# Worked Example: A Helical Minibinder Against a MOSC Domain Protein

The target is a MOSC domain-containing protein, and the sequence used here may be only one domain of it. MOSC domains are best known from enzymes that handle the molybdenum cofactor. The binder is a 72-residue minibinder built from helices. The structures and the verdicts on binding alike are computed, with interface scores on predicted models standing in for any laboratory measurement.

Target sequence: MGRVTAVRRYPVKSMLGEALTAVRVTERGLDGDRRFGVLDELGAVASAKHPRKWGSLLRCRSELADPDTARVVLPDGTVLHCGDAELDKRLSDLLRRRVVVSDSPPQQAVLERAVPDYQGGMPEVLRDNVFVDETGDAITSGRIAAGTFFDYGMVHLVTTSSLHRLRANYPAEDFDARRFRPNLVIDTPDDPGFVEDAWLGRTLRVGEVQFQVTLPTPRCAVPTLQHGELPAAPGVMRAVAREHRVPVLNLGPLSCVGVYLDVVRPGVIRVGDEVSPTE

Starting design: MIEDLFEELMKALTLDEDEMIDVFESNEGKFDELMDELIDKGDDDDDNDEFDKFIDFLNDIIEIMIIIARKK

Folding the sequences together gives this model.
């Protein structure tokens, strides 16, 4: 049993989000969540997983302005709306490349990935598909999987007990919930940690909303980056990899924080709402 | 060992969805070993960037597989 202590959404992919006191949840997840992305001239979709190219987006904050629009708070505090040419210009200056903010994935959208260095040289099968970009990183690219703008309705939940457990074992590291970009943070003071693992496969009532708890959430390295005023924390994912690997599908144990939820019954969630597993 | 698994993961990005699943299933225990090695290696020679890049790379494949599993 627990209570909602934070509700957050992230209208623009790879930007910081907004804290809410209440949110409408539909079959598609939190209203306004991940409605926009940032695209370069070649149709690559910005992702903080390529931090040398796109990491500055985590210094911007997005918030929903109405059901169809969002606005961005730039690092200097300037607020501009998605769709304004001045926003595209300012983001282009920040990223030192021409970009636009879009609510529609391009037909041939591409996600670029940094490739780890290794001593054995580039595998032959990838030699034609890897290039060194302007940041000096070796890059591979591929088509974006369905749901790049989070059309598929997954909601991310973490508990305070999980973060407390990580802090207890790694007190020098910073496990601020915001690093994990959750939609819901649930206060669970009586639990020893990773209580969301016990919820897997069950239904969860959160205020008016009912969720199916579907999967543990494997994490990338984005939690280690600078998130606005929250400084970089390079040890976060090493700590998770040591402490919390959970089987995901038939892929084996993976480094996870939190769980994914599918919406079963829509409604409104408010900070302070009770949270309880049901059947 | 690490180079061989990394090559299989890089190759997996060129495969169809069912073949990617097969690569992951065939190497399940090796991912844990690789993770342990990268954790230890980073501590010794300050290779934080390489651990982060590997985690991000692995996560991209995992996210694709989760999306595939949810469509089924």
């Amino acid at each position: 049993m627990g209570r909602v202590t934070a509700v957050r959404r992230y209208p623009v992919k790879s930007m910081l989000g907004e804290a809410l006191t209440a949110v409408r949840v539909t079959e598609r997840g939190l209203d306004g969540d991940r409605r926009f992305g940032v695209l370069d001239e070649l149709g690559a979709v910005a992702s903080a997983k390529h931090p040398r190219k796109w990491g500055s987006l985590l210094r911007c904050r997005s918030e929903l302005a109405d059901p169809d629009t969002a606005r961005v708070v730039l690092p200097d505090g300037t607020v501009l709306h998605c769709g304004d040419a001045e926003l595209d210009k300012r983001l282009s200056d920040l990223l030192r490349r021409r970009v636009v903010v879009s609510d529609s994935p391009p037909q041939q959208a591409v996600l670029e990935r940094a490739v780890p260095d290794y001593q054995g040289g580039m595998p032959e099968v990838l030699r034609d598909n890897v290039f060194v970009d302007e940041t000096g990183d070796a890059i591979t690219s591929g088509r974006i999987a369905a749901g790049t703008f989070f059309d598929y309705g997954m909601v991310h939940l973490v508990t305070t007990s999980s973060l407390h457990r990580l802090r207890a074992n790694y007190p020098a590291e910073d496990f601020d919930a915001r690093r994990f970009r959750p939609n819901l943070v649930i206060d669970t003071p009586d639990d020893p940690g990773f209580v969301e693992d016990a919820w897997l496969g069950r239904t969860l009532r959160v205020g008016e909303v009912q969720f199916q708890v579907t999967l543990p959430t494997p994490r990338c390295a984005v939690p280690t980056l600078q998130h606005g005023e929250l400084p970089a924390a390079p040890g976060v994912m090493r700590a998770v990899a040591r402490e919390h690997r959970v089987p995901v599908l038939n892929l084996g144990p993976l480094s996870c924080v939190g769980v994914y939820l599918d919406v079963v019954r829509p409604g409104v969630i408010r900070v302070g709402d009770e949270v309880s597993p049901t059947e | 060992m690490i180079e061989d698994l990394f090559e299989e993961l890089m190759k997996a990005l060129t495969l169809d969805e069912d073949e990617m699943i097969d690569v992951f299933e065939s190497n399940e225990g090796k991912f844990d070993e690789l993770m342990d090695e990268l954790i230890d290696k980073g501590d010794d020679d300050d290779d934080n960037d390489e651990f982060d890049k590997f985690i991000d790379f692995l996560n991209d494949i995992i996210e694709i597989m989760i999306i595939i599993a949810r469509k089924k």

The site on the target mixes two characters. One is basic: K49, R52, R238, R242 and R245 offer positive charge. The other is greasy: V115, P116, L126, L215, P218, L251 and L254 offer nonpolar surface. Acidic D117 lies among them. In the starting model, the binder's long helix 4 runs across much of this site. D49 pairs with target R52, D60 and E63 pair with K49, and I62 and I66 cover nonpolar residues. Helix 3 brings D32 and D36 to R245, while helix 1 sets F6 and M10 against the P116 and L126 region.

Each variant below is built on the working design, meaning the best design so far, and is compared with it.

## 1. L13Q + D47Y

This variant changes L13 in helix 1 to glutamine and D47 in helix 4 to tyrosine. On this prediction, L13Q + D47Y would make binding much weaker, so the working design stays as it was. Before the edits, both residues are marginal: L13 sits loosely near target R113 and T140, and D47 near R238. Afterwards the model settles on no dependable placement for the binder, so the new side chains have no contacts worth reading. The old contacts are too slight to explain so large a loss, and the two edits cannot be separated.

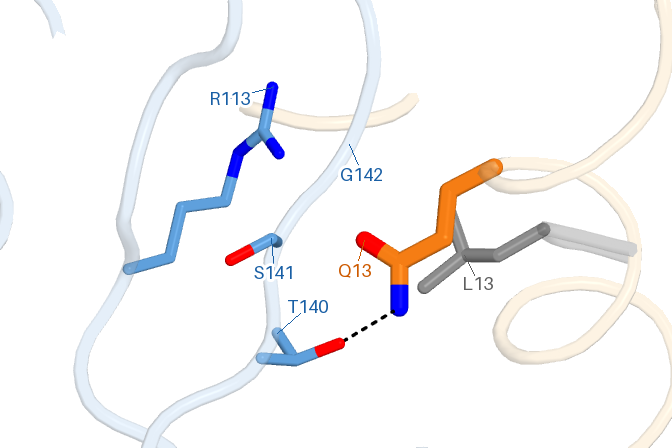
L13Q, with the old side chain in gray, the new one in orange, and target residues R113, T140, S141 and G142 in blue. Throughout, dashed lines are the polar contacts of just the one model drawn; a bond that most other predictions lack is treated as absent in the text.

## 2. D49G + F51D + E63D

Here three helix 4 residues change: D49 to glycine, F51 to aspartate and E63 to aspartate. Variant D49G + F51D + E63D is predicted to be strongly affinity-lowering, and none of it is carried forward. In the working design, D49 forms a salt bridge with target R52, F51 packs against M237, R238 and A241, and E63 forms a salt bridge with K49. The variant again has no trustworthy pose. A likely reason is that glycine removes a charge while aspartate puts one where an aromatic ring had nonpolar neighbors, though the share of each edit is unknown.

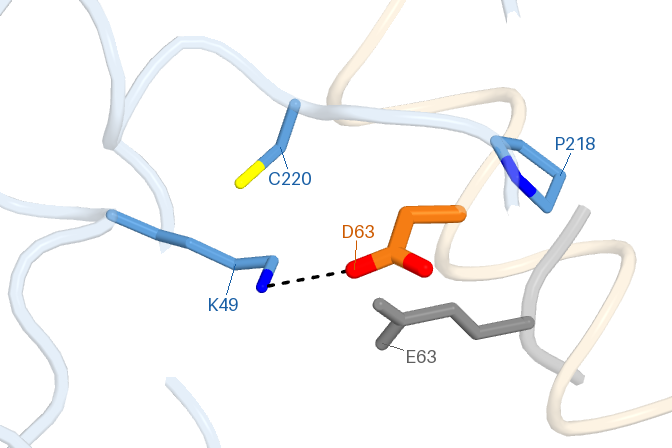
E63D, drawn with target residues K49, P218 and C220.

## 3. E50Q + D56N

Two acidic residues of helix 4 become their neutral amide counterparts. Regarding the target, the E50Q + D56N variant is predicted to be a better binder than the working design, and both edits are carried forward. E50 had a hydrogen bond to the backbone of target D117 but also set its negative charge close to that acidic residue. Q50 keeps the bond without the charge. N56 keeps D56's hydrogen bond to the backbone of A221 and adds one to the backbone of K49. Relief of like-charge repulsion at D117 may contribute, but the edits were made together.

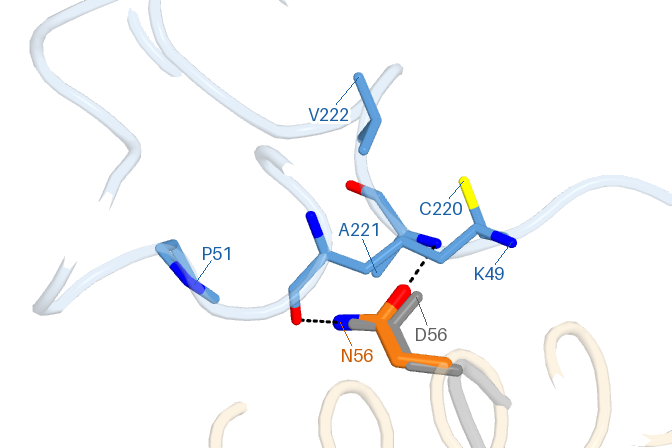
D56N, drawn with target residues K49, P51, C220, A221 and V222.

## 4. D32S

This variant makes one edit, at the helix 3 position facing target R245. On this prediction, D32S would make binding stronger, and S32 joins the working design. The aspartate had a salt bridge with R245, a backbone hydrogen bond to it, and packing on P253. Serine gives up the salt bridge but retains the backbone hydrogen bond and adds a side-chain one to R245. The gain is not obvious from these contacts. One possible reason it costs so little is that D36 still pairs with R245, leaving that positive charge answered.

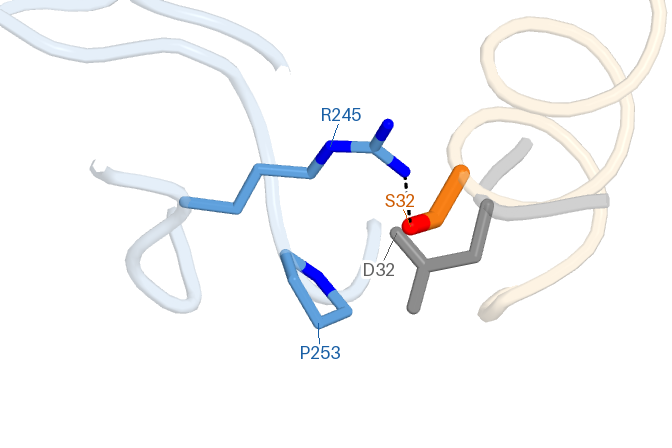
D32S, drawn with target residues R245 and P253.

## 5. E28K + D36E + D52Q

The edits fall in a loop (E28), helix 3 (D36) and helix 4 (D52). Variant E28K + D36E + D52Q is predicted to be affinity-lowering, and the working design is unchanged. Yet the local contacts mostly survive. K28 still packs on target N250 and L251, E36 keeps the salt bridge with R245, and Q52 stays against A221 while gaining a hydrogen bond to T224. Elsewhere, N59 loses its packing on K49. These contacts do not account for the decline, and the trio cannot be divided into helpful and harmful parts.

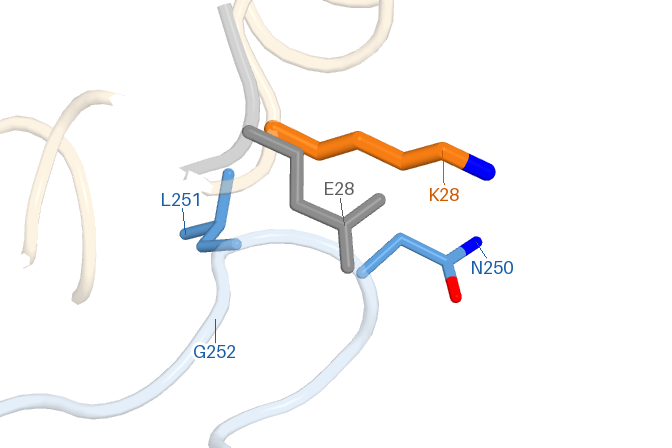
E28K, drawn with target residues N250, L251 and G252.

## 6. I2T + D36G + D52P

Helix 1 receives a threonine, helix 3 a glycine and helix 4 a proline. Regarding the target, the I2T + D36G + D52P variant is predicted to be a much worse binder than the working design, so all three edits are dropped. I2 had no steady partner, and T2 only grazes target Y118. G36 loses the salt bridge with R245, and P52 keeps just a loose touch on A221. Packing by F6 on P116 and by E25 on N250 also disappears. Proline and glycine both tend to disfavor helices, which may matter here, although no single edit can be blamed.

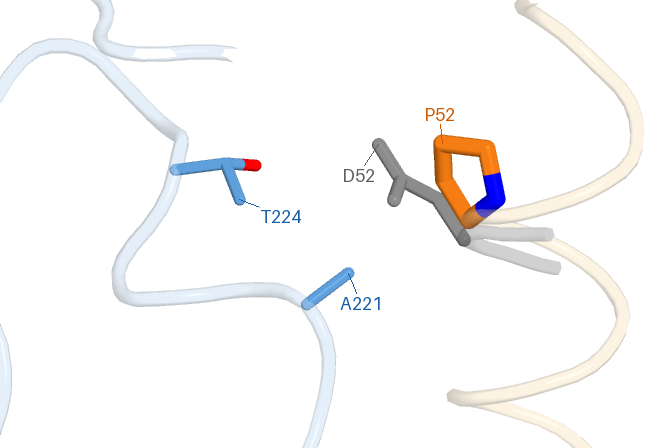
D52P, drawn with target residues A221 and T224.

## 7. E3Y + I39Y

Two tyrosines are introduced, one in helix 1 and one in helix 3. On this prediction, E3Y + I39Y would make binding much weaker, and the working design stands. The new residues do find partners. Y3 makes a backbone hydrogen bond to target Y118, where E3 had no steady contact. Y39 packs on A241, R245 and S255 and hydrogen-bonds to S255, where I39 packed on R242. Meanwhile S32 loses its backbone hydrogen bond to R245, and E25 and E28 lose their packing on N250 and L251. The larger side chain at position 39 may disturb its surroundings, but the pair was tested only together.

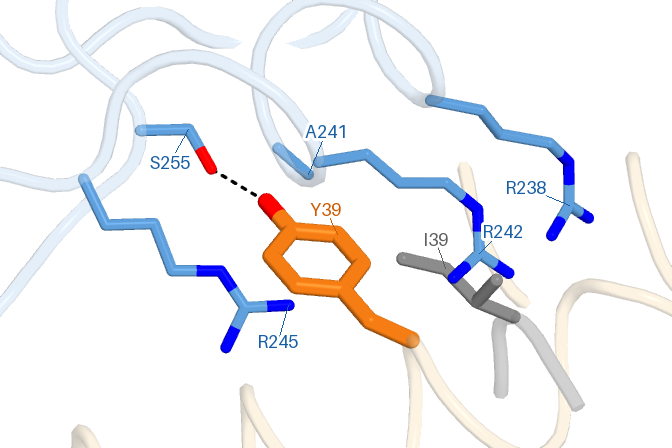
I39Y, drawn with target residues R238, A241, R242, R245 and S255.

## 8. E3D + N48Q

One acidic residue in helix 1 is shortened, and one amide in helix 4 is lengthened. Variant E3D + N48Q is predicted to be affinity-enhancing, and both edits enter the working design. E3 had no steady contact, while D3 packs on target Y118 and Q119 and hydrogen-bonds to the backbone of Q119. N48 had a hydrogen bond to R238. Q48 keeps it and adds packing on P234 and a hydrogen bond to that residue's backbone. The longer amide plausibly reaches a second partner without giving up the first, but the contribution of each edit remains open.

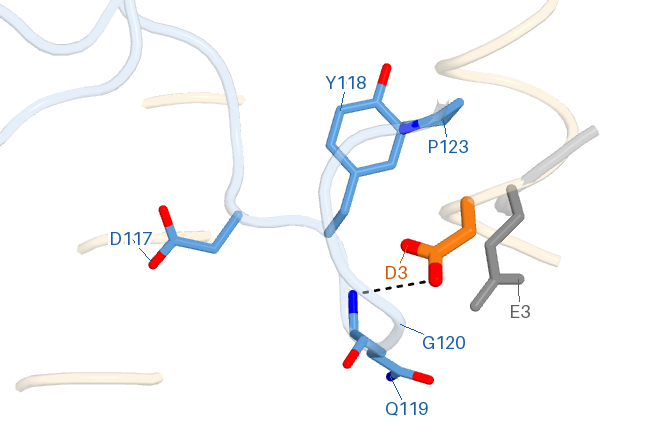
E3D, drawn with target residues D117, Y118, Q119, G120 and P123.

## 9. D36E + I55L

Both edits are conservative: an acid for an acid in helix 3, and one branched nonpolar residue for another in helix 4. Regarding the target, the D36E + I55L variant is predicted to be a much worse binder than the working design, and neither edit is kept. E36 still forms the salt bridge with target R245. L55 still packs on C220 and M237 but no longer on A221. S32 loses its backbone hydrogen bond to R245, and E25 its packing on N250. These are modest changes for so large a predicted drop, so the contacts explain it only in part.

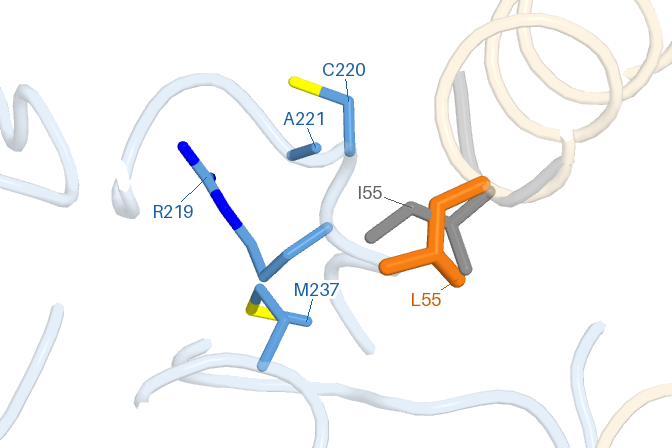
I55L, drawn with target residues R219, C220, A221 and M237.

## 10. N59F

A single edit replaces a polar amide in helix 4 with an aromatic ring. On this prediction, N59F would make binding much weaker, and N59 stays in the working design. N59 hydrogen-bonds to target K49 and to the backbone of P218, and packs on K49 and C220. F59 packs on K49, P218, R219 and C220 but makes neither hydrogen bond. Since the edit stands alone, the result points to this position: the extra packing probably does not repay the lost polar contacts.

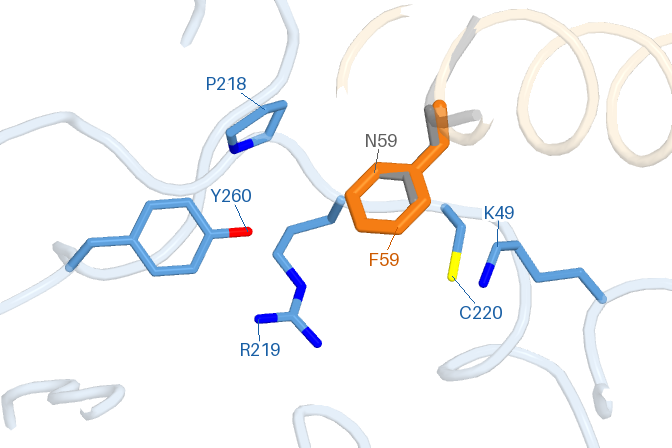
N59F, drawn with target residues K49, P218, R219, C220 and Y260.

## 11. M10L + D36F

Helix 1 trades methionine for leucine, and helix 3 trades aspartate for phenylalanine. Variant M10L + D36F is predicted to be strongly affinity-lowering, and the working design keeps M10 and D36. L10 still packs on target V115 and L126 but loses T140. F36 packs on A241, R245, P253 and L254, yet cannot form the salt bridge that D36 made with R245. Leaving that arginine's charge without this partner is a plausible cost, though M10L may share in it.

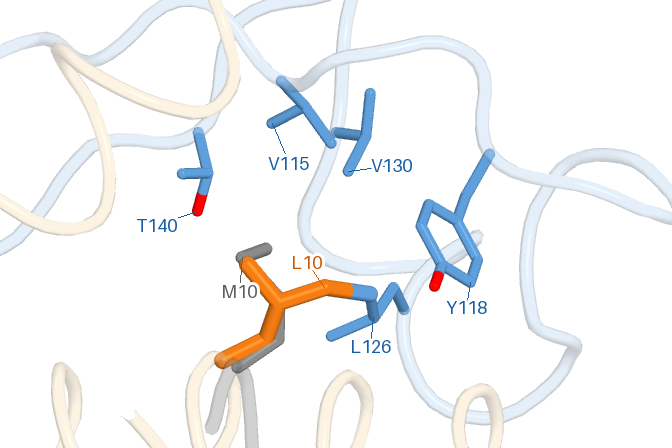
M10L, drawn with target residues V115, Y118, L126, V130 and T140.

## 12. N56W

This variant places a large aromatic residue at the helix 4 position that became asparagine earlier. Regarding the target, the N56W variant is predicted to be a much worse binder than the working design, and N56 is retained. N56 hydrogen-bonds to the backbones of target K49 and A221. W56 makes neither bond, packing instead on P51, A221 and L225. Nearby, F6 loses its contact with V115, and G42 its backbone hydrogen bond to R238. With only one edit, the inference is fairly direct: this spot seems to favor a small polar side chain over a bulky ring.

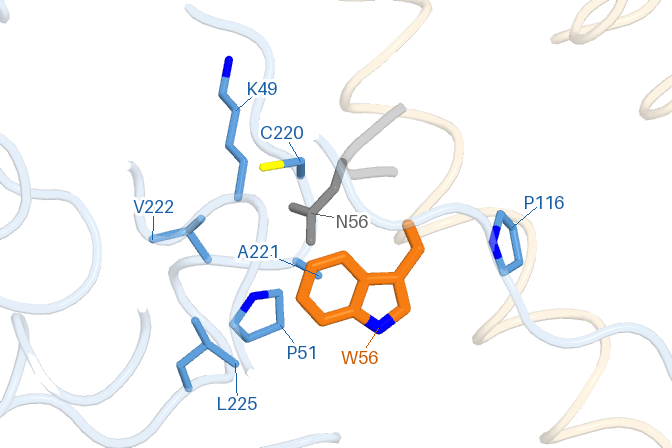
N56W, drawn with target residues K49, P51, P116, C220, A221, V222 and L225.

## 13. F6I + Q50K

Helix 1 loses an aromatic ring, and helix 4 gains a positive charge. On this prediction, F6I + Q50K would make binding no different, and the working design is left as it was. I6 still packs on target P116 and Y118 but lets go of V115. Q50 had a hydrogen bond to the backbone of D117, whereas K50 has only a glancing contact there. Opposite charges might be expected to attract, but the model shows no salt bridge between them.

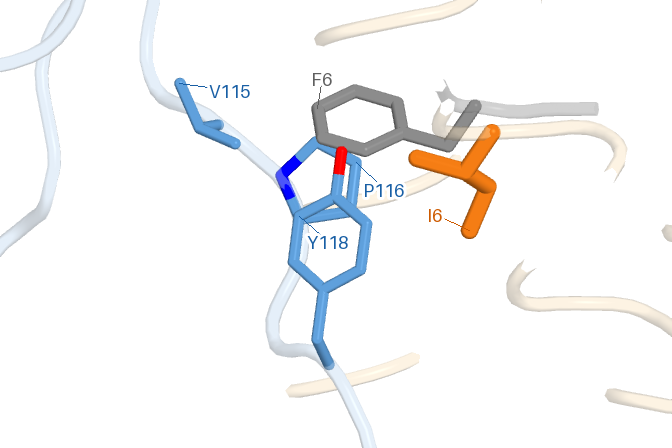
F6I in the variant that also carries Q50K, drawn with target residues V115, P116 and Y118.

## 14. F6I

Now the helix 1 edit is made by itself. Variant F6I is predicted to be affinity-preserving, and F6 remains in the working design. The contacts repeat the previous pattern: I6 packs on target P116 and Y118 but not V115. Q50, though unedited, loses its hydrogen bond to the backbone of D117. Isoleucine is still nonpolar, which probably explains why the position tolerates it. Taken with the preceding variant, this suggests that Q50K adds little in either direction.

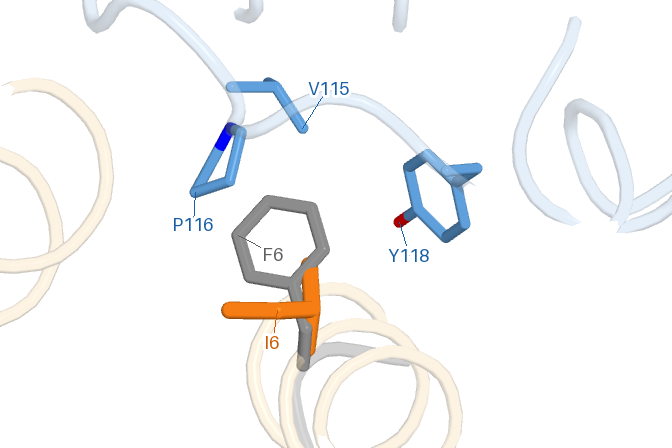
F6I as a lone edit, drawn with target residues V115, P116 and Y118.

## 15. E28R + E63G

The loop residue E28 becomes arginine, and E63 in helix 4 becomes glycine. Regarding the target, the E28R + E63G variant is predicted to be as good a binder as the working design, which therefore does not change. R28 keeps the packing on target N250 and L251. G63 loses the salt bridge with K49, while N59 gains packing and a hydrogen bond at Y152, and E25 gains a hydrogen bond to N250. The loss at position 63 may be cushioned because D60 also pairs with K49.

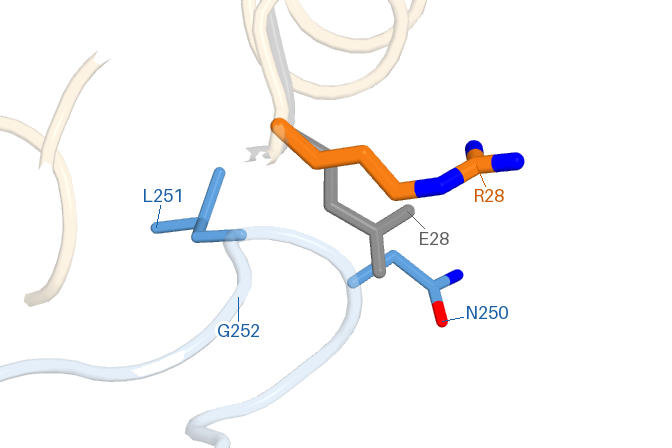
E28R, drawn with target residues N250, L251 and G252.

## 16. I55L + I62F + I67E

Three isoleucines of helix 4 change, to leucine, phenylalanine and glutamate. On this prediction, I55L + I62F + I67E would make binding stronger, and all three edits are carried forward. L55 keeps its packing on target C220, A221 and M237. I62 packed on P218 and L254, while F62 packs on L215, P218, V248, L249 and Y260. E67, like I67 before it, has only a loose contact, now near A145 and T148. The wider nonpolar contact of F62 is the clearest change and a plausible contributor, but the edits were not separated. I55L also appeared in the failed D36E + I55L variant, so its effect may depend on its companions.

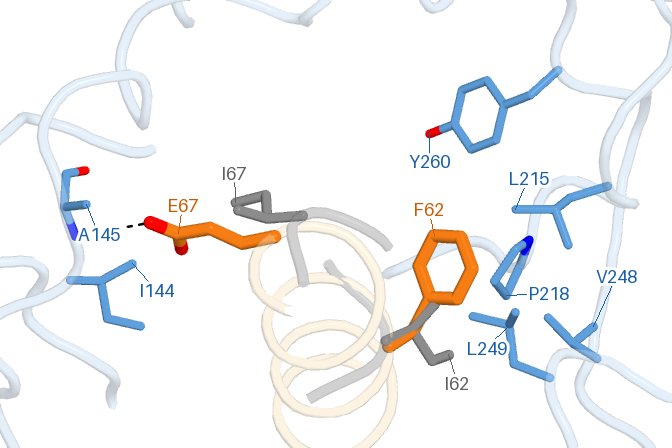
I62F and I67E, drawn with target residues I144, A145, L215, P218, V248, L249 and Y260.

## The final design

The last working design is the best overall, and it is predicted to bind far better than the starting design. It carries E3D, D32S, N48Q, E50Q, I55L, D56N, I62F and I67E.

Final design: MIDDLFEELMKALTLDEDEMIDVFESNEGKFSELMDELIDKGDDDDDQDQFDKFLNFLNDIFEIMIEIARKK

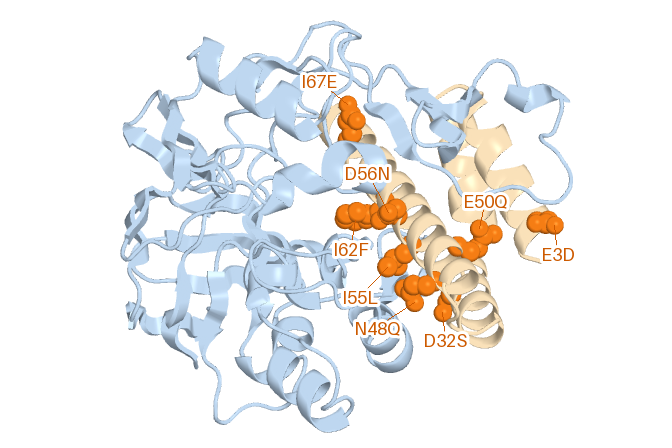
The whole final complex, with the target in pale blue, the binder in pale orange, and the side chains that differ from the start as orange spheres.

## What this target wants from a binder

The predictions favor a helix 4 that alternates polar and nonpolar duties. Positions 56 and 59 carry the firmest lessons, because each was tested alone: asparagine, with hydrogen bonds around target K49, A221 and P218, is favored over a large aromatic ring. Near K49, acidic D60 and E63 supply matching charge, though E63 may be partly dispensable. Position 48 appears to suit a glutamine that reaches both R238 and P234.

Nonpolar side chains belong where the target is nonpolar. Phenylalanine at 62 accompanies broad packing around L215, P218 and V248, and leucine at 55 is acceptable in the final setting. At position 6, phenylalanine and isoleucine are predicted to serve equally well.

In helix 3, serine at 32 is favored beside R245, with D36 supplying the charge. Every variant that changed D36, whether to glutamate, glycine or phenylalanine, was predicted to be worse, but always alongside other edits, so keeping aspartate is prudent rather than proven. Near D117, a neutral glutamine at 50 avoids like charge, although its hydrogen bond comes and goes between models.

The main things to avoid are bulky rings in place of hydrogen-bonding asparagines and, more tentatively, proline or glycine within the helices and the loss of several charged or aromatic anchors at once. New contacts alone are a poor guide: several variants gained them and were still predicted to bind less well.